# Substitutions in a nanobody directed against a DUF3630 family protein

The target was a DUF3630 family protein from Gammaproteobacteria.

Target sequence: MNVIYKDERRENGAVKYHVNGLEDSEFFDTLVAFLVKQYNAEIIMRSDGITSRVWQLKINDEILTLEHQEDIGNCFYSNTPAGDSALMQTIASDLESRLKDVPYE

Starting nanobody, numbered sequentially along the chain: QVQLVETGGGSVQAGDSLTLSCAASERLGSLYAVGWYRQVPGKEREPVAALRLFDSGTNYADSVEGRFTISRDNAKNTMYLRMSSLKPEDTAVYYCAAIKISLVDPPRYYWGQGTQVTVSS

The two are predicted to dock like this:
């Protein structure tokens, strides 16, 4: 039912936040623009492959990784040693609210 | 750019059923929402039914609720409008629409060419 969902914590301990649907690379660009505009994110690393994109964005003192995988979609997670943060939870809640509030009639 | 193609329109009698189809040029999973609108000559295009793709939430115009059903088939990149208990008042050109979301700008709408539905008494 949620637009943003967490997967089970597995490797390295990071909590990944997945976007349900909105699965293409264009929405990855939308997420980047959103983070830059709303959270003053600075893009610090870009890696664009044939089937995937992995970018790192700095927000204050934290680094967020944004990933796109063909036929899977878009996700983000914290690069902190704890694998999650209050910032990640705030971004996830903000996206959930915004994506649920778009008029579609 | 998302391209949409409607099919399935035609002439029927009051009380009949008809199903419209809309094929999309992109995977439905990349879209935020899809919907159906209709327009009678001389009037503004009005919403009929909408489907938000991530949670399958639906909206229907009051005049069609209980009679029309919006649905989708992701494997075929196609959405549908099943219209039952049709009335002469449902006569219109029906358009399918797709919505792409930007988060920083207003949503963008993409439209099909329209298909005529005519309901005779």
């Amino acid at each position: 039912m949620n637009v943003i969902y967490k997967d089970e914590r597995r490797e390295n301990g990071a909590v990944k936040y997945h976007v349900n649907g909105l699965e293409d690379s264009e929405f990855f660009d939308t997420l980047v623009a959103f983070l830059v505009k709303q959270y003053n994110a600075e893009i610090i690393m870009r890696s664009d492959g044939i089937t995937s994109r992995v970018w790192q964005l700095k927000i204050n003192d934290e680094i967020l990784t944004l990933e796109h995988q063909e036929d899977i979609g878009n996700c983000f997670y914290s690069n902190t040693p704890a694998g999650d943060s209050a910032l990640m939870q705030t971004i996830a809640s903000d996206l959930e609210s915004r994506l649920k509030d778009v008029p579609y009639e | 750019q998302v391209q949409l193609v409607e099919t399935g329109g035609g002439s029927v009698q009051a009380g009949d059923s008809l199903t419209l189809s809309c094929a999309a040029s992109e995977r439905l999973g990349s879209l935020y929402a899809v919907g159906w609108y209709r327009q009678v000559p001389g009037k503004e295009r009005e919403p009929v039914a909408a489907l938000r793709l991530f949670d399958s939430g639906t909206n229907y115009a009051d005049s069609v609720e209980g009679r029309f059903t919006i649905s989708r088939d992701n494997a075929k990149n196609t959405m549908y409008l099943r219209m039952s208990s049709l009335k002469p008042e449902d006569t219109a050109v029906y358009y399918c629409a797709a919505i792409k979301i930007s988060l920083v700008d207003p949503p963008r709408y993409y439209w099909g060419q329209g298909t005529q539905v005519t309901v005779s008494s």

All structures and binding outcomes are predictions drawn from modelled interfaces, and none was measured.

## 1. Variant A33->F

Predicted engagement of the target by the A33->F variant waned. In CDR1, alanine had rested against target Y104, whereas phenylalanine met target D101 and V102. Binder R27 also lost its salt bridge to target E23, suggesting that the bulky ring displaced the loop. The starting design remained the baseline.

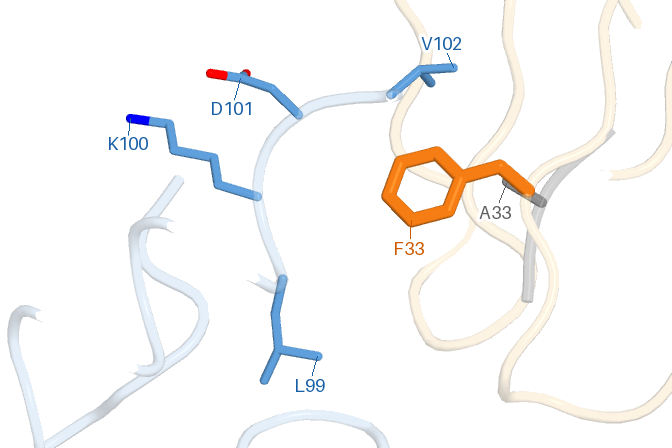
A33->F near target L99, K100, D101 and V102, with the old binder laid onto the new pose (old side chain gray, new orange, target blue). In every panel, a dashed line is a polar contact in that particular model; only those that persist from model to model count as bonds in the text.

## 2. Variant L51->Y, S102->E

With L51->Y in CDR2 and S102->E in CDR3, the binder was predicted to grip the target far worse. Position 51 lost its marginal contact with target Y104, while position 102 still only grazed target T30. Elsewhere, binder R52 and F54 both let go of target K100. The damage may have been indirect, and neither substitution was kept.

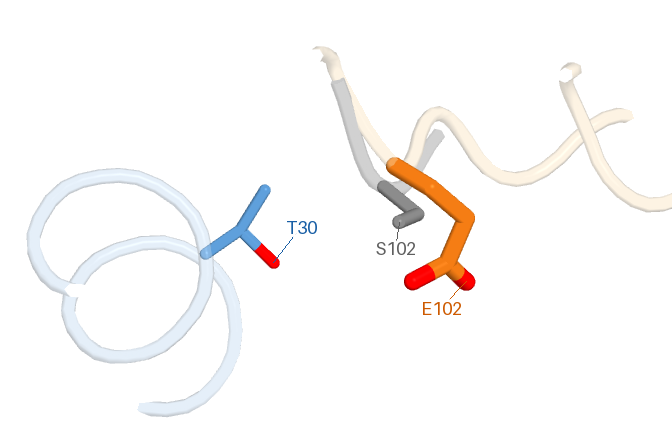
S102->E beside target T30.

## 3. Variant Y32->F, F54->L

Following Y32->F in CDR1 and F54->L in CDR2, the target was expected to be bound worse than by the baseline. Lacking the hydroxyl, binder F32 made no hydrogen bond to the backbone of target L99 and packed only against target V102. Binder L54 kept target V3 but exchanged N20 and K100 for L22. Either change could explain the decline, and both were dropped.

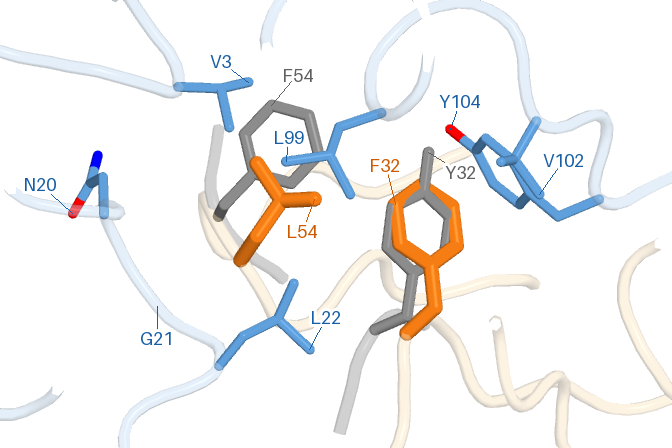
Y32->F and F54->L among target V3, N20, L22, L99 and V102.

## 4. Variant I101->L

The binder bearing I101->L engaged the target less tightly than the baseline in the model. This CDR3 residue retained target F27, L99 and V102 but lost L22. Moving the side-chain branch outward may have spoiled the fit to this hydrophobic patch, and isoleucine stayed.

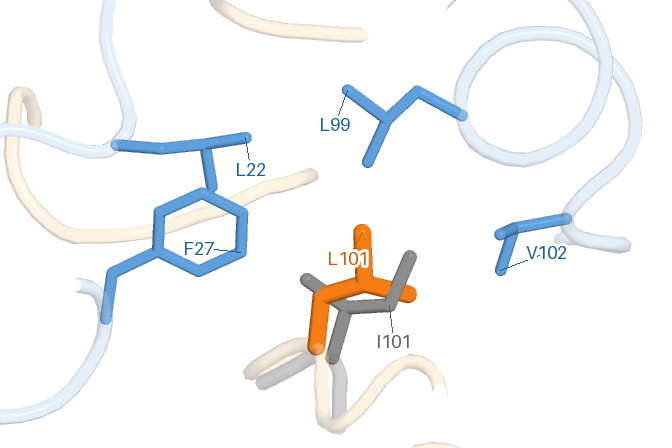
I101->L with target L22, F27, L99 and V102.

## 5. Variant L31->F, I99->G

Modelled engagement by the variant carrying L31->F and I99->G waned sharply, and the pair was discarded. Binder L31 in CDR1 had only brushed target L22, while binder I99 in CDR3 had lain against target Y104. Glycine removes that packing surface and loosens the backbone, but the variant could not be placed reliably, so the cause remained uncertain.

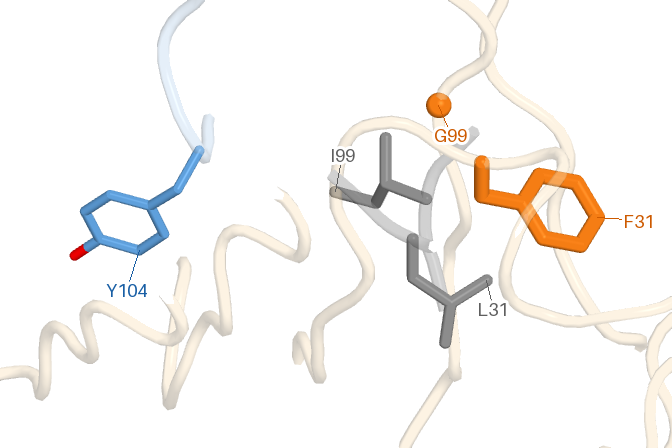
I99->G and L31->F, shown with target Y104.

## 6. Variant I101->L, L103->D

With I101->L and L103->D, the predicted grip was far worse. Binder L103 had covered target F27, T30, F34 and L99, whereas aspartate scarcely reached T30, and binder L101 held only target V102. The drop exceeded that for I101->L alone, probably because a carboxylate is costly to bury against largely nonpolar helices. The baseline stood.

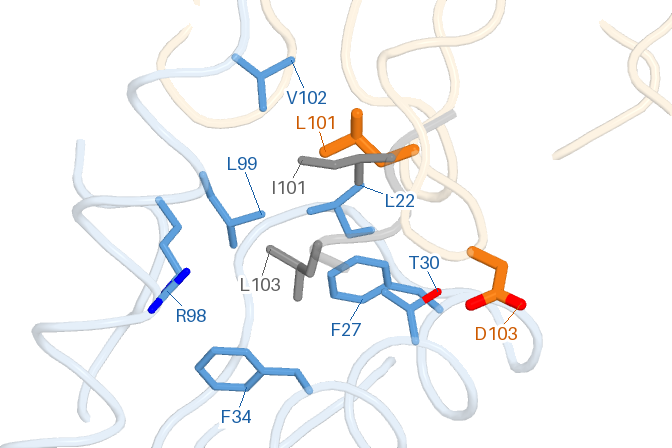
I101->L and L103->D near target F27, T30, F34, L99 and V102.

## 7. Variant F54->Y, L103->V

Following F54->Y and L103->V, the target was predicted to be bound better than by the baseline. Binder Y54 kept target V3 and N20, reached N2, and formed a hydrogen bond to the backbone of target K100. Binder V103 gave up target L99 but added target L31 and L95, along with a hydrogen bond from its own backbone to target T30.

The new hydroxyl may have anchored CDR2, and the shorter valine may have let CDR3 settle closer, although their contributions were not separated. This variant became the baseline.

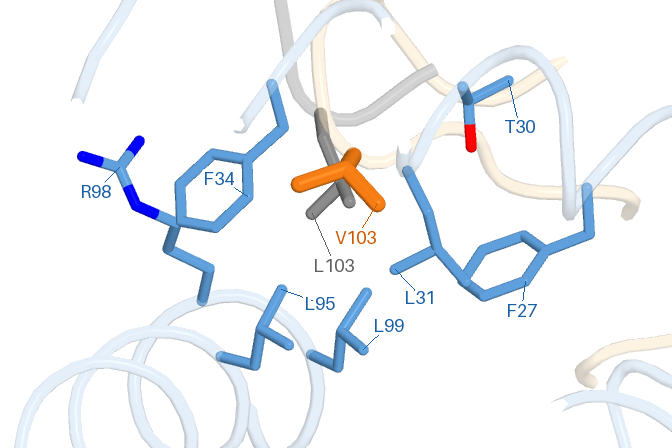
L103->V among target F27, T30, L31, F34, L95 and L99.

## 8. Variant G57->A, I101->L

The binder bearing G57->A and I101->L was predicted to engage the target about as tightly as the baseline. Position 57 in CDR2 stayed at the fringe of target Y104. Binder L101 here preserved both target L22 and V102, perhaps explaining why leucine was tolerated, though compensation by alanine was also possible. Neither was adopted.

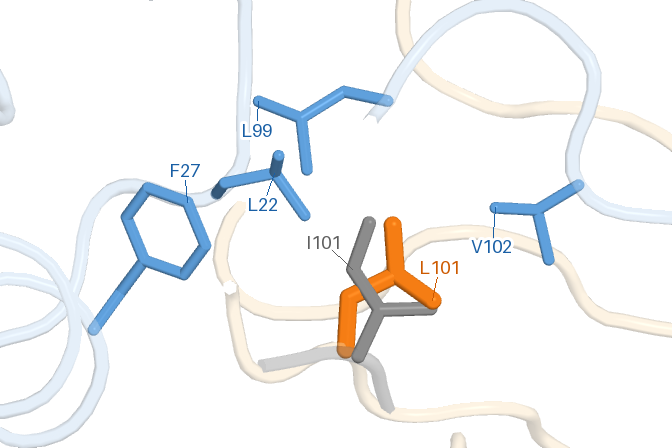
I101->L beside target L22, F27, L99 and V102.

## 9. Variant G29->S, V103->I

Computed engagement by the variant with G29->S and V103->I waned. In CDR1, serine kept the backbone pairing with target L22 but replaced that with E23 by a different hydrogen bond. Binder I103 reached target R98 yet lost its backbone bond to target T30, from which binder S102 also withdrew. The larger side chain may have lifted CDR3 away. Both substitutions were set aside.

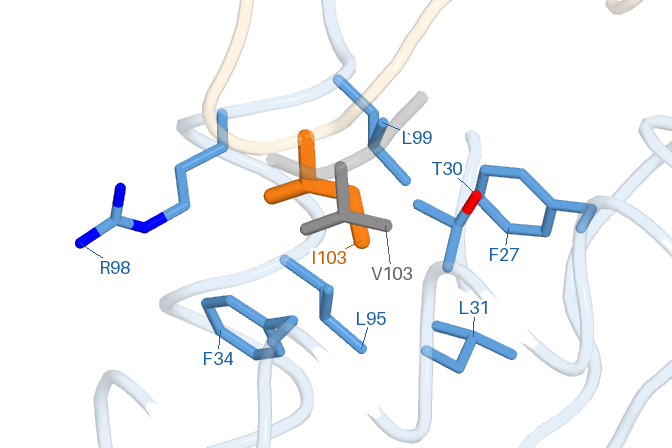
V103->I with target F27, T30, F34, L95 and R98.

## 10. Variant Y32->H, Y54->T

With Y32->H and Y54->T, the modelled binder gripped the target far worse. Histidine preserved contacts with target L22, L99 and V102, while threonine kept target V3, gained L22 and lost N2 and N20. Neither hydrogen-bonded to the backbone of target K100, plausibly for want of reach. Both tyrosines were retained.

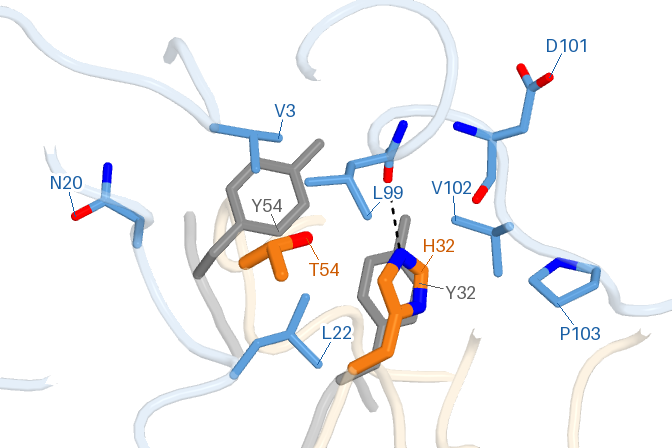
Y54->T and Y32->H among target V3, N20, L22, L99 and V102.

## 11. Variant S30->T, Y32->M

Following S30->T and Y32->M, the target was expected to be bound far worse than by the baseline, which was kept. Binder S30 had touched target D24, and binder Y32 had bonded to the backbone of target L99 and K100. Methionine has no hydroxyl for those bonds, but no trustworthy pose emerged to confirm this explanation.

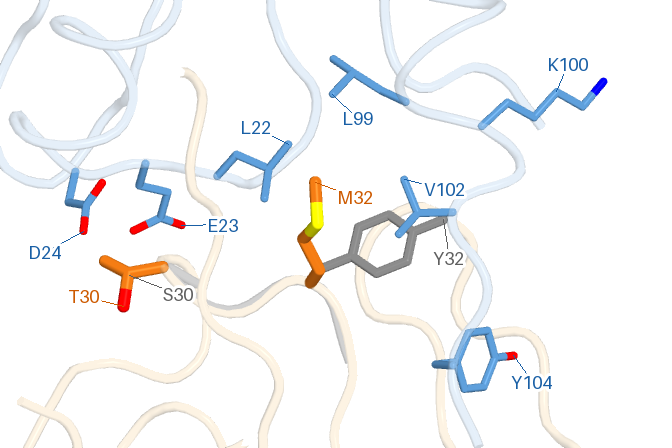
Y32->M and S30->T laid onto the earlier design's pose, near target L22, D24, L99, K100 and V102.

## 12. Variant G57->R

The binder bearing G57->R was predicted to engage the target more tightly than the baseline, and replaced it. Arginine, like glycine, only skimmed target Y104. Binder N59 gained contact with target E105, while framework Y37 lost its hydrogen bond to that residue. These contacts did not explain the gain, although a positive charge may suit the target's acidic C-terminal tail.

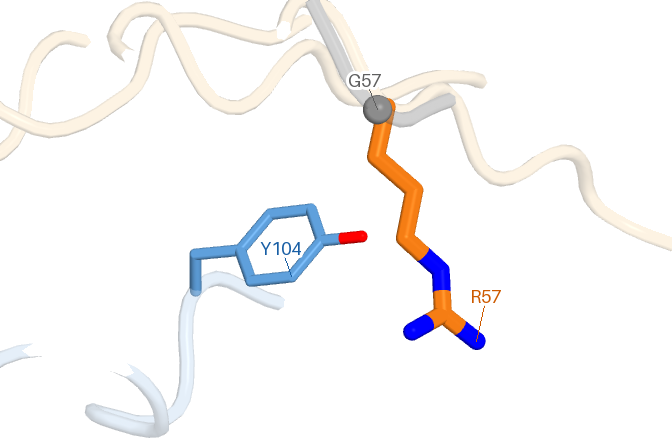
G57->R beside target Y104.

## 13. Variant N59->K, Y109->F

Predicted engagement by the variant with N59->K and Y109->F persisted essentially unchanged. In CDR2, lysine added packing against target Y104 and a salt bridge to target E105. In CDR3, phenylalanine lost the tyrosine's faint contacts with target P103 and Y104. The effects may have cancelled, or the bridge may have barely repaid its desolvation. Neither substitution was carried forward.

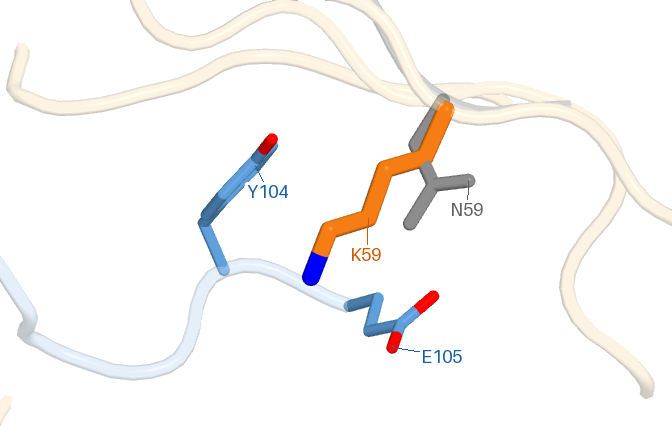
N59->K with target Y104 and E105.

## 14. Variant L51->N, S102->T

With L51->N and S102->T, the computed grip was far worse, and the pair was rejected. Binder L51 had hardly met target Y104, and binder S102 had sat against target T30. The variant's placement was too uncertain to assign contacts. Since both variants altering L51 fared badly, it may support the nanobody's fold, but both also altered S102.

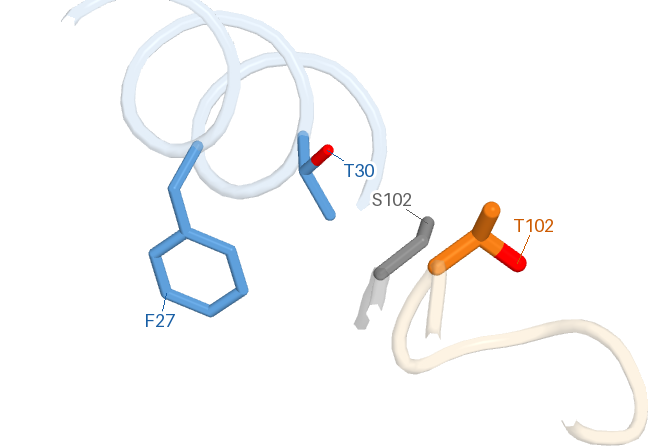
S102->T near target F27 and T30.

## 15. Variant Y32->L, T58->S

Following Y32->L and T58->S, predicted binding fell far below the baseline, which was retained. No dependable pose was obtained. Binder T58 in CDR2 had been peripheral to target Y104, whereas binder Y32 had hydrogen-bonded to the backbone of target L99, K100 and V102. A leucine side chain cannot do so, making it the likelier cause.

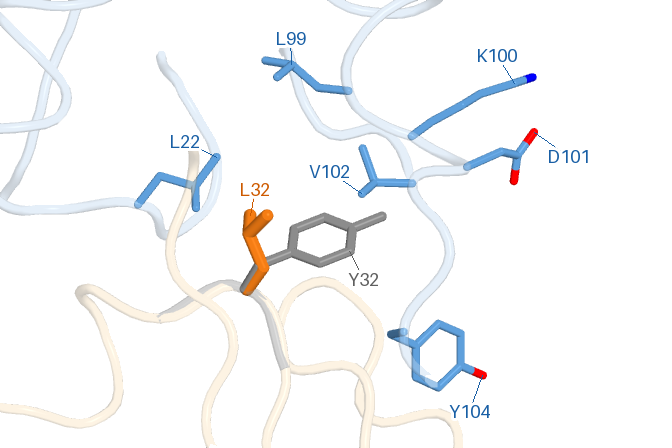
Y32->L laid onto the earlier design's pose, near target L22, L99, K100 and V102.

## 16. Variant G29->A

The binder bearing G29->A engaged the target about as tightly as the baseline in the model. Alanine preserved the backbone pairing with target L22 and E23 and added packing against E23. The main chain therefore seemed to do the work here, and glycine stayed.

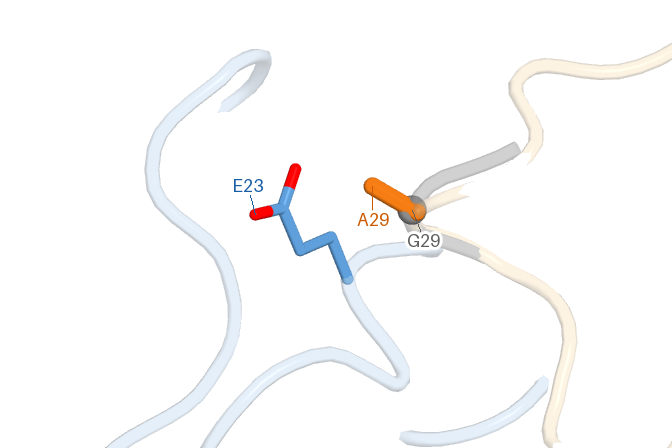
G29->A beside target E23.

## 17. Variant L31->M, I101->V

Predicted engagement by the variant with L31->M and I101->V intensified, and both were kept. Binder M31 still only brushed target L22, and binder V101 held target L22 and V102 as isoleucine had. Packing against target E105 passed from binder N59 to Y37. Valine preserves beta branching with less bulk, which may have eased the fit, but the contacts offered no clear explanation and neither substitution was tested alone.

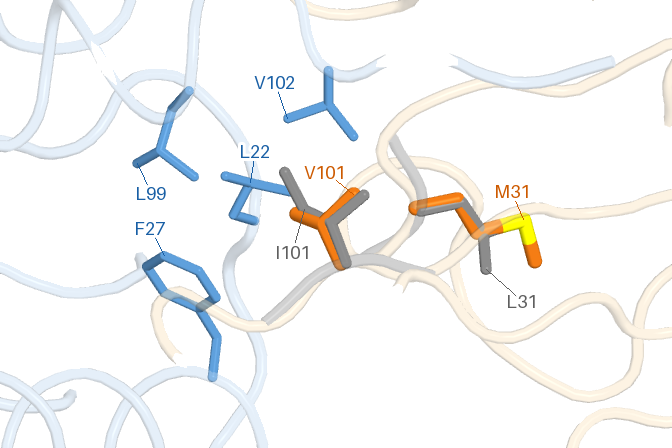
I101->V and L31->M among target L22, F27, L99 and V102.

## The final design and the target's preferences

The best design carried L31->M, F54->Y, G57->R, I101->V and L103->V, and was predicted to bind far better than the starting nanobody, with a confidently modelled interface.

Final sequence: QVQLVETGGGSVQAGDSLTLSCAASERLGSMYAVGWYRQVPGKEREPVAALRLYDSRTNYADSVEGRFTISRDNAKNTMYLRMSSLKPEDTAVYYCAAIKVSVVDPPRYYWGQGTQVTVSS

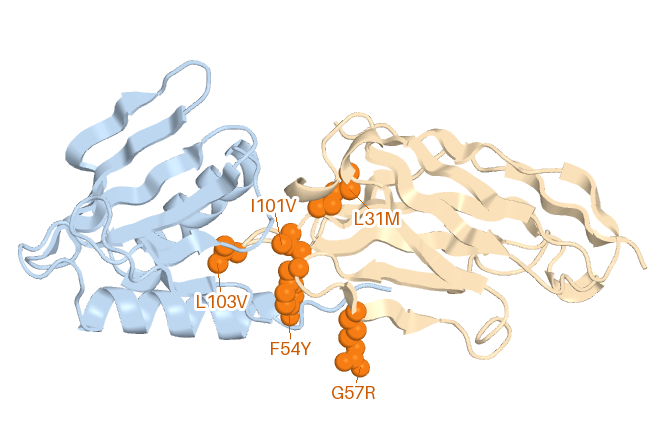
The whole final complex, with the target pale blue, the binder pale orange and side chains that differ from the start as orange spheres.

The predictions favored tyrosines at binder positions 32 and 54, combining ring packing with hydrogen bonds to the backbone around target K100. In CDR3 they favored compact hydrophobic residues, with V101 against target L22 and V102, and V103 against the helical surface around target F27, T30 and F34. These preferences rested largely on paired substitutions, and only arginine at position 57 improved predicted binding by itself.

Around this core, the models favored glycine or alanine at binder position 29 for backbone pairing, and a small residue at 33 against target Y104. Binder R27, R52, K100 and R108 formed salt bridges with acidic target residues, though none was varied. The predictions argued against bulk at binder position 33, an acid at 103 and replacement of Y32, and, less certainly, against disturbing binder L51, I99 or S102.